User: The target is a RusA family crossover junction endodeoxyribonuclease.

Target sequence: MISFFVPGTPAGQGSKTFYGKGRMAESSKKLKPWRDEVTRVAKLHALDAPIDLPVRVYATFWIERPGRPKFADYPATPFDLDKLCRGVGDALQQSGLLKDDSRIVTWVAKKRWALDTPGASISIEPVTPAD

Starting nanobody, numbered sequentially like the target: QVQLQESGGGSVQAGGSLTLSCAASGYTDSLPVTGWFRQAPGKENEGVAAILLDFGGTTYADSVKGRFTISRDNAKDTVYLRMNSLKPEDTAIYYCASGPIFDLSSPRADYWGQGTQVTVSS

Here is the predicted structure of the unmutated complex.
């Protein structure tokens, strides 16, 4: 098991162009710094060879709580959880920690209000035959 | 600053049992994992077990699977290592570890306890 925390503001990958006529530039500004930081931290765990076997990935996205949240208990707001997971998968591959994000056979993921530092807690483990 | 305090080490006969505790204090809210490492005399530090604090998922080294159980007190920042069917080869200093960086196999972690001695006699 490899586990690490990435501090920062989680940002989603993909379909931001569909939400607004000019919001694409704003989405790109948020995604790249986030994905670069995930890649950097994941690279600290990259050793002699990328992990090249089936894995399960756990991810908690710690979202900064606004002063007046639309939903008090959960960050049921952008970004979409699946887009956040895609960004992490891409970063794990780009970092060299994971050979290919297609090795991810299971995602276990959630969004939560950050209690202290916003970011993502990411854990990776091989899937055993009994799984 | 996160501080980790182990307890529950000691001496037992082979086949015996011990339970180690790791109490965490400080800013622990977003830590992804707590785990145990051990170092036997003249050997490298090795990963023993880990638990995901948010998901409850557990991982064990092959040498301890079926004998050791890691668990968490949901009401406390405390993690336990129940060690059953102890062998002389389990004799080591056991360290609780956690952090924003954690790798059971390297081994690597950002926060470490001071260690607790476990001695298993033949």
């Amino acid at each position: 098991m490899i586990s690490f925390f990435v501090p920062g503001t989680p940002a989603g990958q993909g379909s931001k162009t569909f939400y607004g006529k000019g919001r694409m530039a704003e989405s790109s500004k948020k995604l790249k710094p986030w994905r670069d930081e995930v890649t950097r931290v994941a690279k600290l765990h990259a050793l002699d060879a990328p992990i090249d076997l089936p894995v399960r990935v756990y991810a908690t996205f710690w979202i900064e709580r606004p002063g007046r949240p639309k939903f008090a208990d959960y960050p049921a707001t952008p970004f979409d959880l699946d887009k956040l997971c895609r960004g992490v998968g891409d970063a794990l591959q780009q970092s060299g920690l994971l050979k290919d994000d297609s090795r991810i056979v299971t995602w276990v993921a959630k969004k939560r209000w950050a209690l202290d530092t916003p970011g993502a807690s990411i854990s990776i483990e091989p899937v055993t035959p009994a799984d | 600053q996160v501080q980790l305090q182990e307890s529950g080490g000691g001496s037992v006969q082979a086949g015996g049992s011990l339970t180690l505790s790791c109490a965490a204090s400080g800013y622990t809210d977003s830590l992804p994992v707590t785990g145990w490492f051990r170092q036997a005399p003249g050997k490298e530090n090795e990963g023993v077990a880990a638990i995901l604090l948010d998901f409850g998922g557990t991982t064990y080294a092959d040498s301890v699977k079926g004998r050791f159980t890691i668990s968490r007190d949901n009401a406390k920042d405390t993690v336990y290592l129940r060690m059953n069917s102890l062998k002389p080869e389990d004799t080591a200093i056991y360290y609780c570890a956690s952090g924003p960086i954690f790798d059971l196999s390297s081994p690597r972690a950002d926060y470490w306890g001071q260690g607790t001695q476990v001695t298993v006699s033949s």

Advisor: All structures and effects discussed here come from computation, not from experiment.

User: What does V33N in the binder's CDR1 do?

Advisor: It is expected to hurt badly. V33 rests against target S3, and with asparagine there the binder has no reliable placement. A polar amide probably suits this spot less than a small hydrophobic group. The starting design stays the reference.

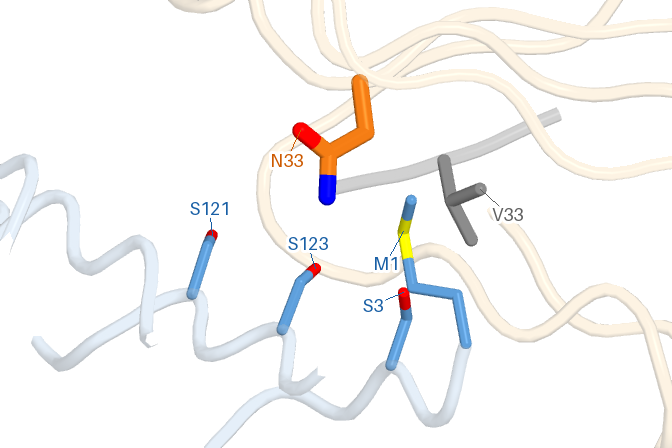
V33N near target M1, S3, S121 and S123, with the old side chain gray, the new one orange and target residues blue. The close-ups each come from a single predicted structure, whose polar contacts are dashed; the description keeps to bonds found in a majority of the models.

User: What about D29E, D54S, T58S and F102Q together?

Advisor: The calculation strongly disfavors this mutant. In the reference, binder D29 touches target L115, binder D54 bonds to target T60 and K110, binder T58 grazes target E125, and binder F102 pairs backbones with target S3. Serine cannot keep D54's salt bridge to K110, which may matter, but the new pose is too uncertain to tell.

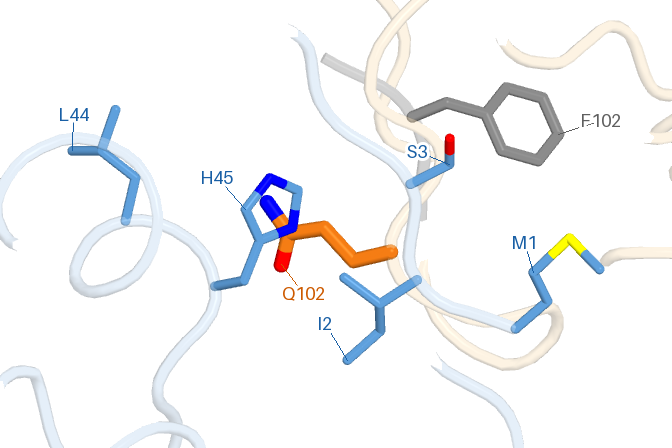
F102Q overlaid on the reference pose, near target M1, I2, S3 and H45.

User: And F55I, I101V and D103N?

Advisor: The modelled interaction gets weaker. Binder F55 lies against target Y58, A59, V108 and K110, while binder I101 meets target H45 and D103 only skims the surface. The mutant's contacts are unresolved, though isoleucine may cover that patch less well than a ring.

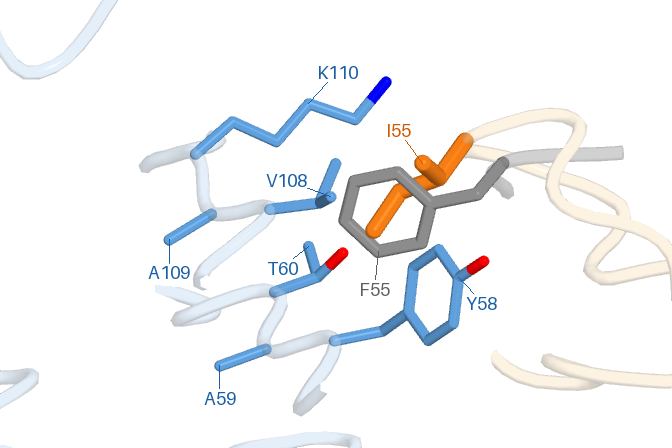
F55I among target Y58, A59, V108 and K110.

User: How does S30I fare?

Advisor: The predicted effect is positive. Binder S30 makes a backbone hydrogen bond to target S121, whereas I30 leans on target F5, plausibly a good hydrophobic match for that ring. Binder D103 also settles against target I2. This mutant becomes the reference.

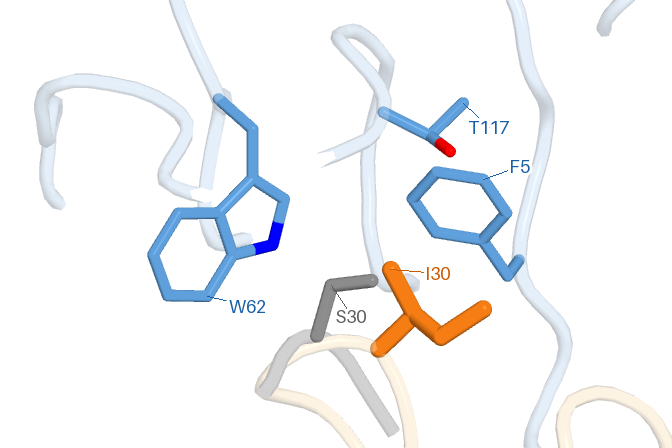
S30I beside target F5, W62 and T117.

User: What happens with D54Y, F55Q and I101F?

Advisor: The modelled interaction gets much weaker, and no dependable pose emerges. The binder gives up the carboxylate that pairs with target K110 and R112 and the ring beside target Y58, while adding bulk near target H45. Any of these could contribute.

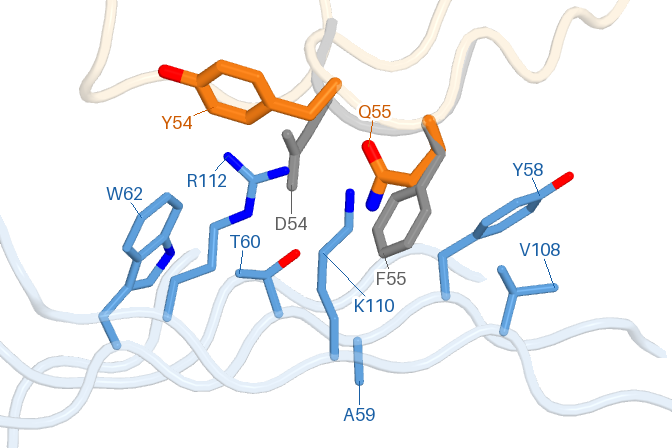
F55Q and D54Y overlaid on the reference pose, near target Y58, T60, K110 and R112.

User: What about D29N, V33S, D103G and L104P?

Advisor: The predicted effect is strongly negative. The original residues contact target L115, S3, I2 and M1, respectively, and their replacements cannot be placed with confidence. A polar residue at binder position 33 echoes V33N, but no single change can be blamed.

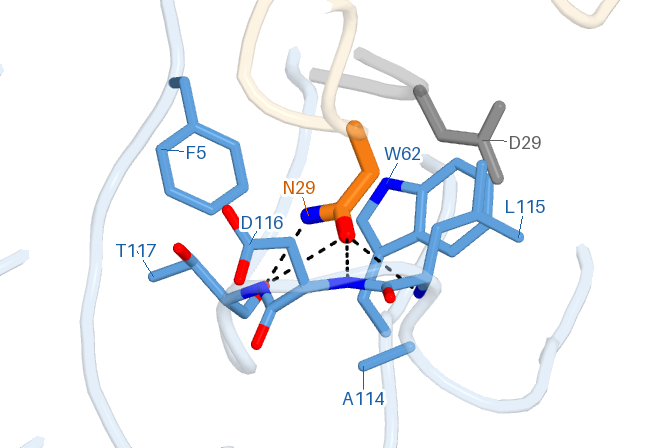
D29N near target F5, W62 and L115.

User: And D29M, T59N and D103T?

Advisor: These are expected to hurt. Binder M29 still touches target L115. N59 keeps threonine's hydrogen bond to target E125 but loses its packing against target M1, and T103 only brushes target I2. Looser packing at the target's N-terminus may explain the decline.

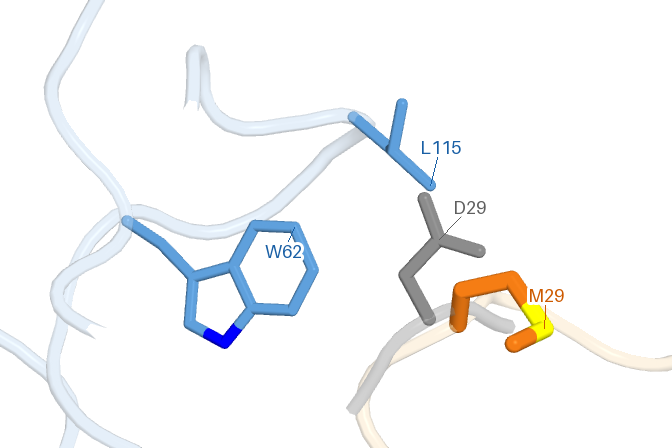
D29M beside target W62 and L115.

User: What do I30P, F55L and T59R do?

Advisor: They are heavily disfavored by the calculation, which finds no convincing arrangement. They replace the side chains facing target F5, the Y58 patch, and M1 and E125, respectively. Proline may distort CDR1, leucine lacks a flat ring, and arginine may crowd its site.

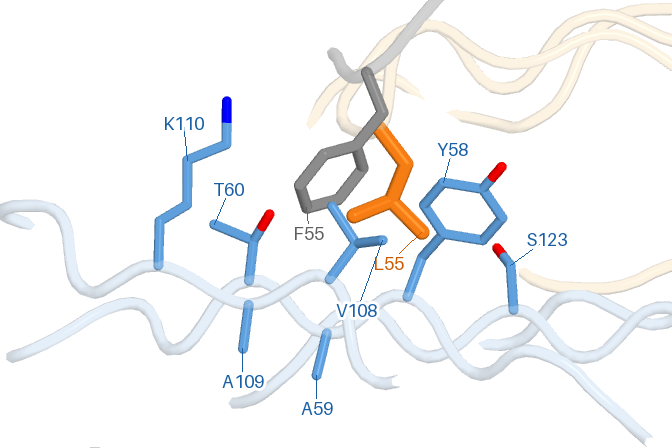
F55L overlaid on the reference pose, near target Y58, A59, V108 and K110.

User: How about I30F, P32T, L104G and R108F?

Advisor: This set is expected to hurt greatly. Binder I30 and P32 sit against target F5 and S121, while binder L104 and R108 hydrogen-bond to the target backbone at M1 and L44. The mutant's position is uncertain, so the contacts cannot identify the cause.

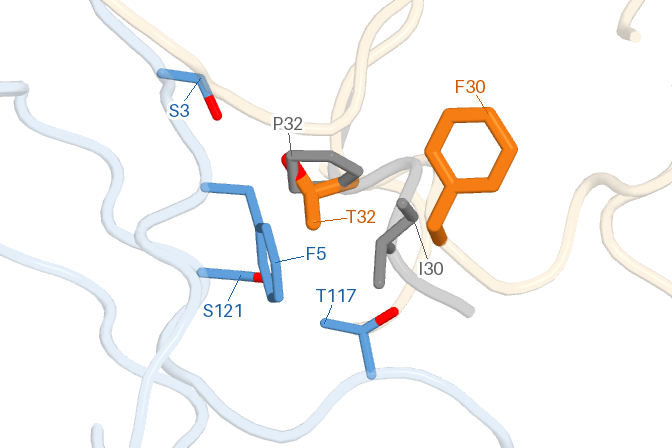
P32T and I30F overlaid on the reference pose, near target S3, F5, T117 and S121.

User: What about D29Q, P32S and I101T?

Advisor: The modelled interaction gets stronger. Binder Q29 stays against target L115, S32 loses proline's contact with target S121, and T101 now only grazes target H45. Binder P100 shifts its backbone pairing from target F5 to F4, and binder R108 gains a hydrogen bond to H45, while V33 and D103 lose their packing against target S3 and I2. This mixed exchange does not clearly explain the gain. All three changes join S30I in the reference.

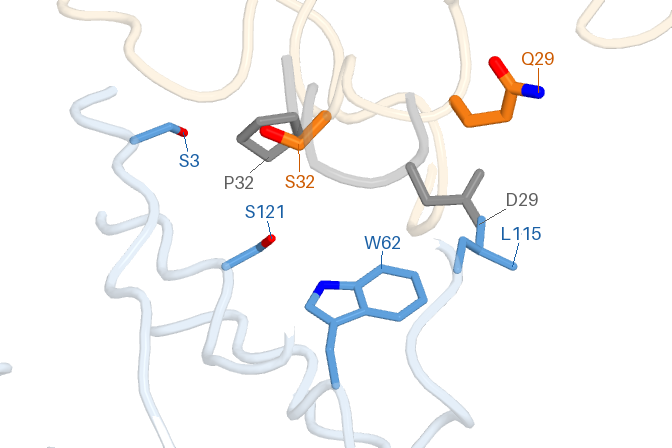
D29Q and P32S near target S3, W62, L115 and S121.

User: And Y27F, D54Y, T101I and D103L?

Advisor: The predicted effect is large and negative, with no trustworthy pose. Binder Y27, T101 and D103 make only glancing contacts in the reference, whereas D54 forms a salt bridge with target K110. Losing that charge is the likeliest cause, although it is not isolated here.

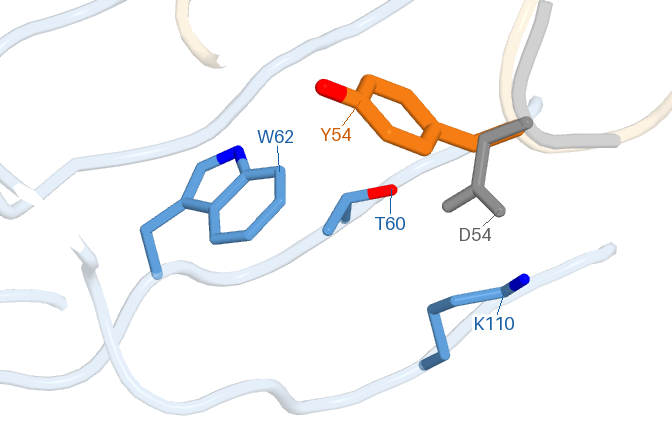
D54Y beside target T60, W62 and K110.

User: What comes of L52I, G57S, D103I and L104P?

Advisor: This mutant is favored by the calculation. Binder I52 keeps leucine's contacts with target M1, Y58 and S123, and S57 adds packing and a hydrogen bond to Y58. I103 nestles against target I2 and H45, closer than aspartate, while P104 trades a backbone hydrogen bond with M1 for packing. Elsewhere, binder D54 gains a backbone hydrogen bond to target K110, and binder T59 loses its bond to target E125. Better hydrophobic contact from CDR3 may contribute. The reference takes all four changes.

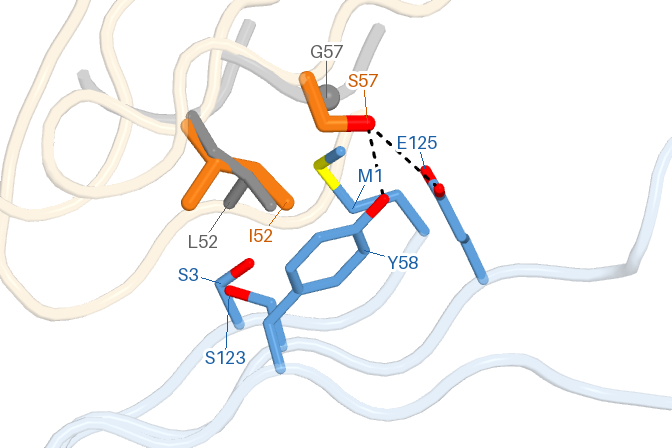
L52I and G57S near target M1, Y58, S123 and E125.

User: How do Y27F, T101H, F102R and I103L fare?

Advisor: The modelled interaction gets far weaker, and the binder's placement becomes unclear. Its Y27 and T101 make little contact beforehand, but F102 pairs backbones with target S3, and I103 fits against target I2 and H45. Reshaping this stretch and adding a charge may unsettle that pairing.

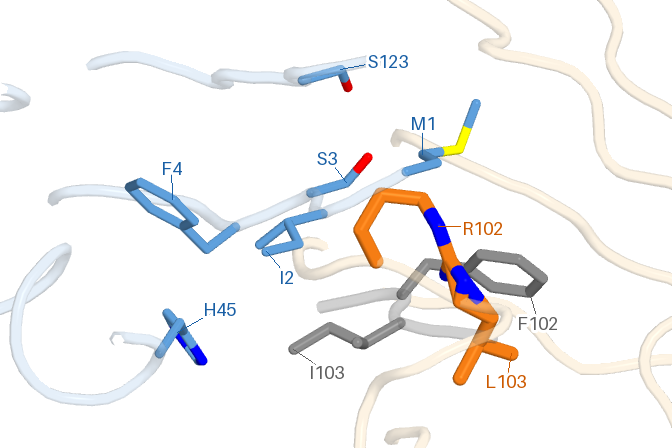
F102R and I103L overlaid on the reference pose, near target M1, I2, S3 and H45.

User: What does S57G do alone?

Advisor: The predicted effect is about neutral, so the reference keeps S57. Glycine gives up the hydrogen bond and nearly all contact with target Y58 at little apparent cost. The earlier gain therefore probably comes from among L52I, D103I and L104P.

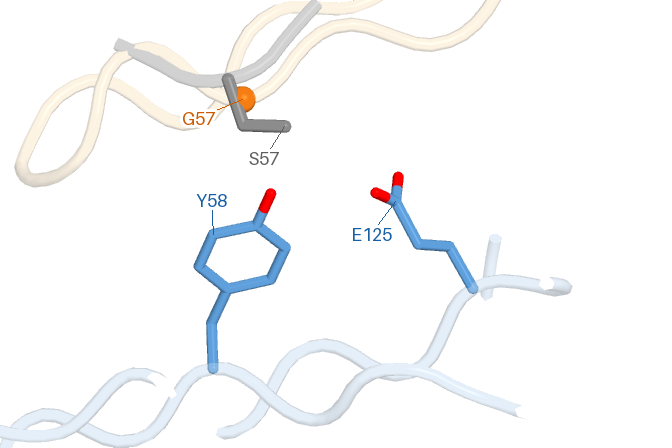
S57G beside target Y58 and E125.

User: And D54E, F55G and I103T?

Advisor: The calculation sharply disfavors them. Binder E54 keeps a salt bridge to target K110 and touches target Y58, but loses target T60 and R112. G55 leaves phenylalanine's patch uncovered, and T103 only skims target S3 and H45. Binder S57 and P104 also lose their contacts. New ones, from binder I52 to target E125 and binder P100 to target S3, apparently cannot compensate.

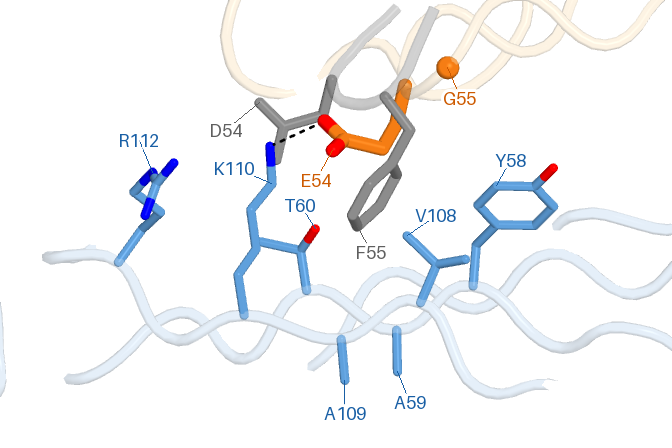
D54E and F55G near target Y58, T60, V108, K110 and R112.

User: Which design is best overall?

Advisor: The reference carrying D29Q, S30I, P32S, L52I, G57S, I101T, D103I and L104P. Its modelled interaction is much stronger than the starting design's, and its interface is predicted with confidence.

Its sequence: QVQLQESGGGSVQAGGSLTLSCAASGYTQILSVTGWFRQAPGKENEGVAAIILDFGSTTYADSVKGRFTISRDNAKDTVYLRMNSLKPEDTAIYYCASGPTFIPSSPRADYWGQGTQVTVSS

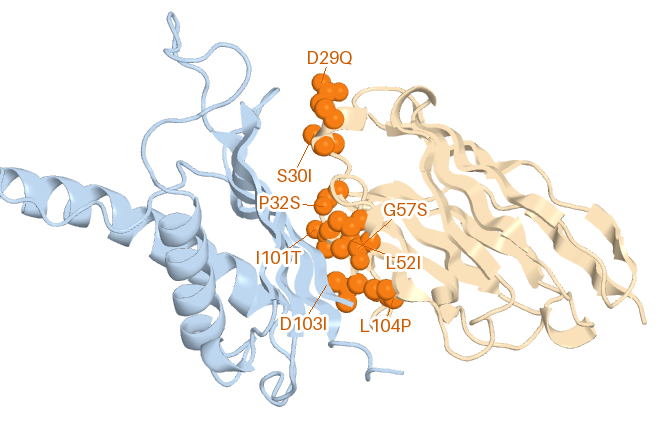
The whole final complex, with the target pale blue, the binder pale orange and side chains that differ from the start as orange spheres.

User: What does this target want from a binder?

Advisor: In CDR2, the predictions favor a short acidic residue, D54, facing target T60, K110 and R112, next to an aromatic F55 covering target Y58, A59 and V108 through K110. Every mutant altering either is disfavored, though always alongside other changes. An aliphatic residue at binder position 52 fits target M1, Y58 and S123, while the hydrogen bond from S57 appears optional.

In CDR3, they favor backbone pairing between F102 and target S3, flanked by nonpolar packing: P100 on target F5, I103 on target I2 and H45, and P104 on target M1. L104P appears in both a favored and a disfavored mutant, so a group's outcome need not apply to each member.

In CDR1, single changes support isoleucine at position 30 and valine at 33, while Q29 maintains contact with target L115. The predictions argue against making position 33 polar and, less directly, against removing the charge at 54 or the rings at 55 and 102.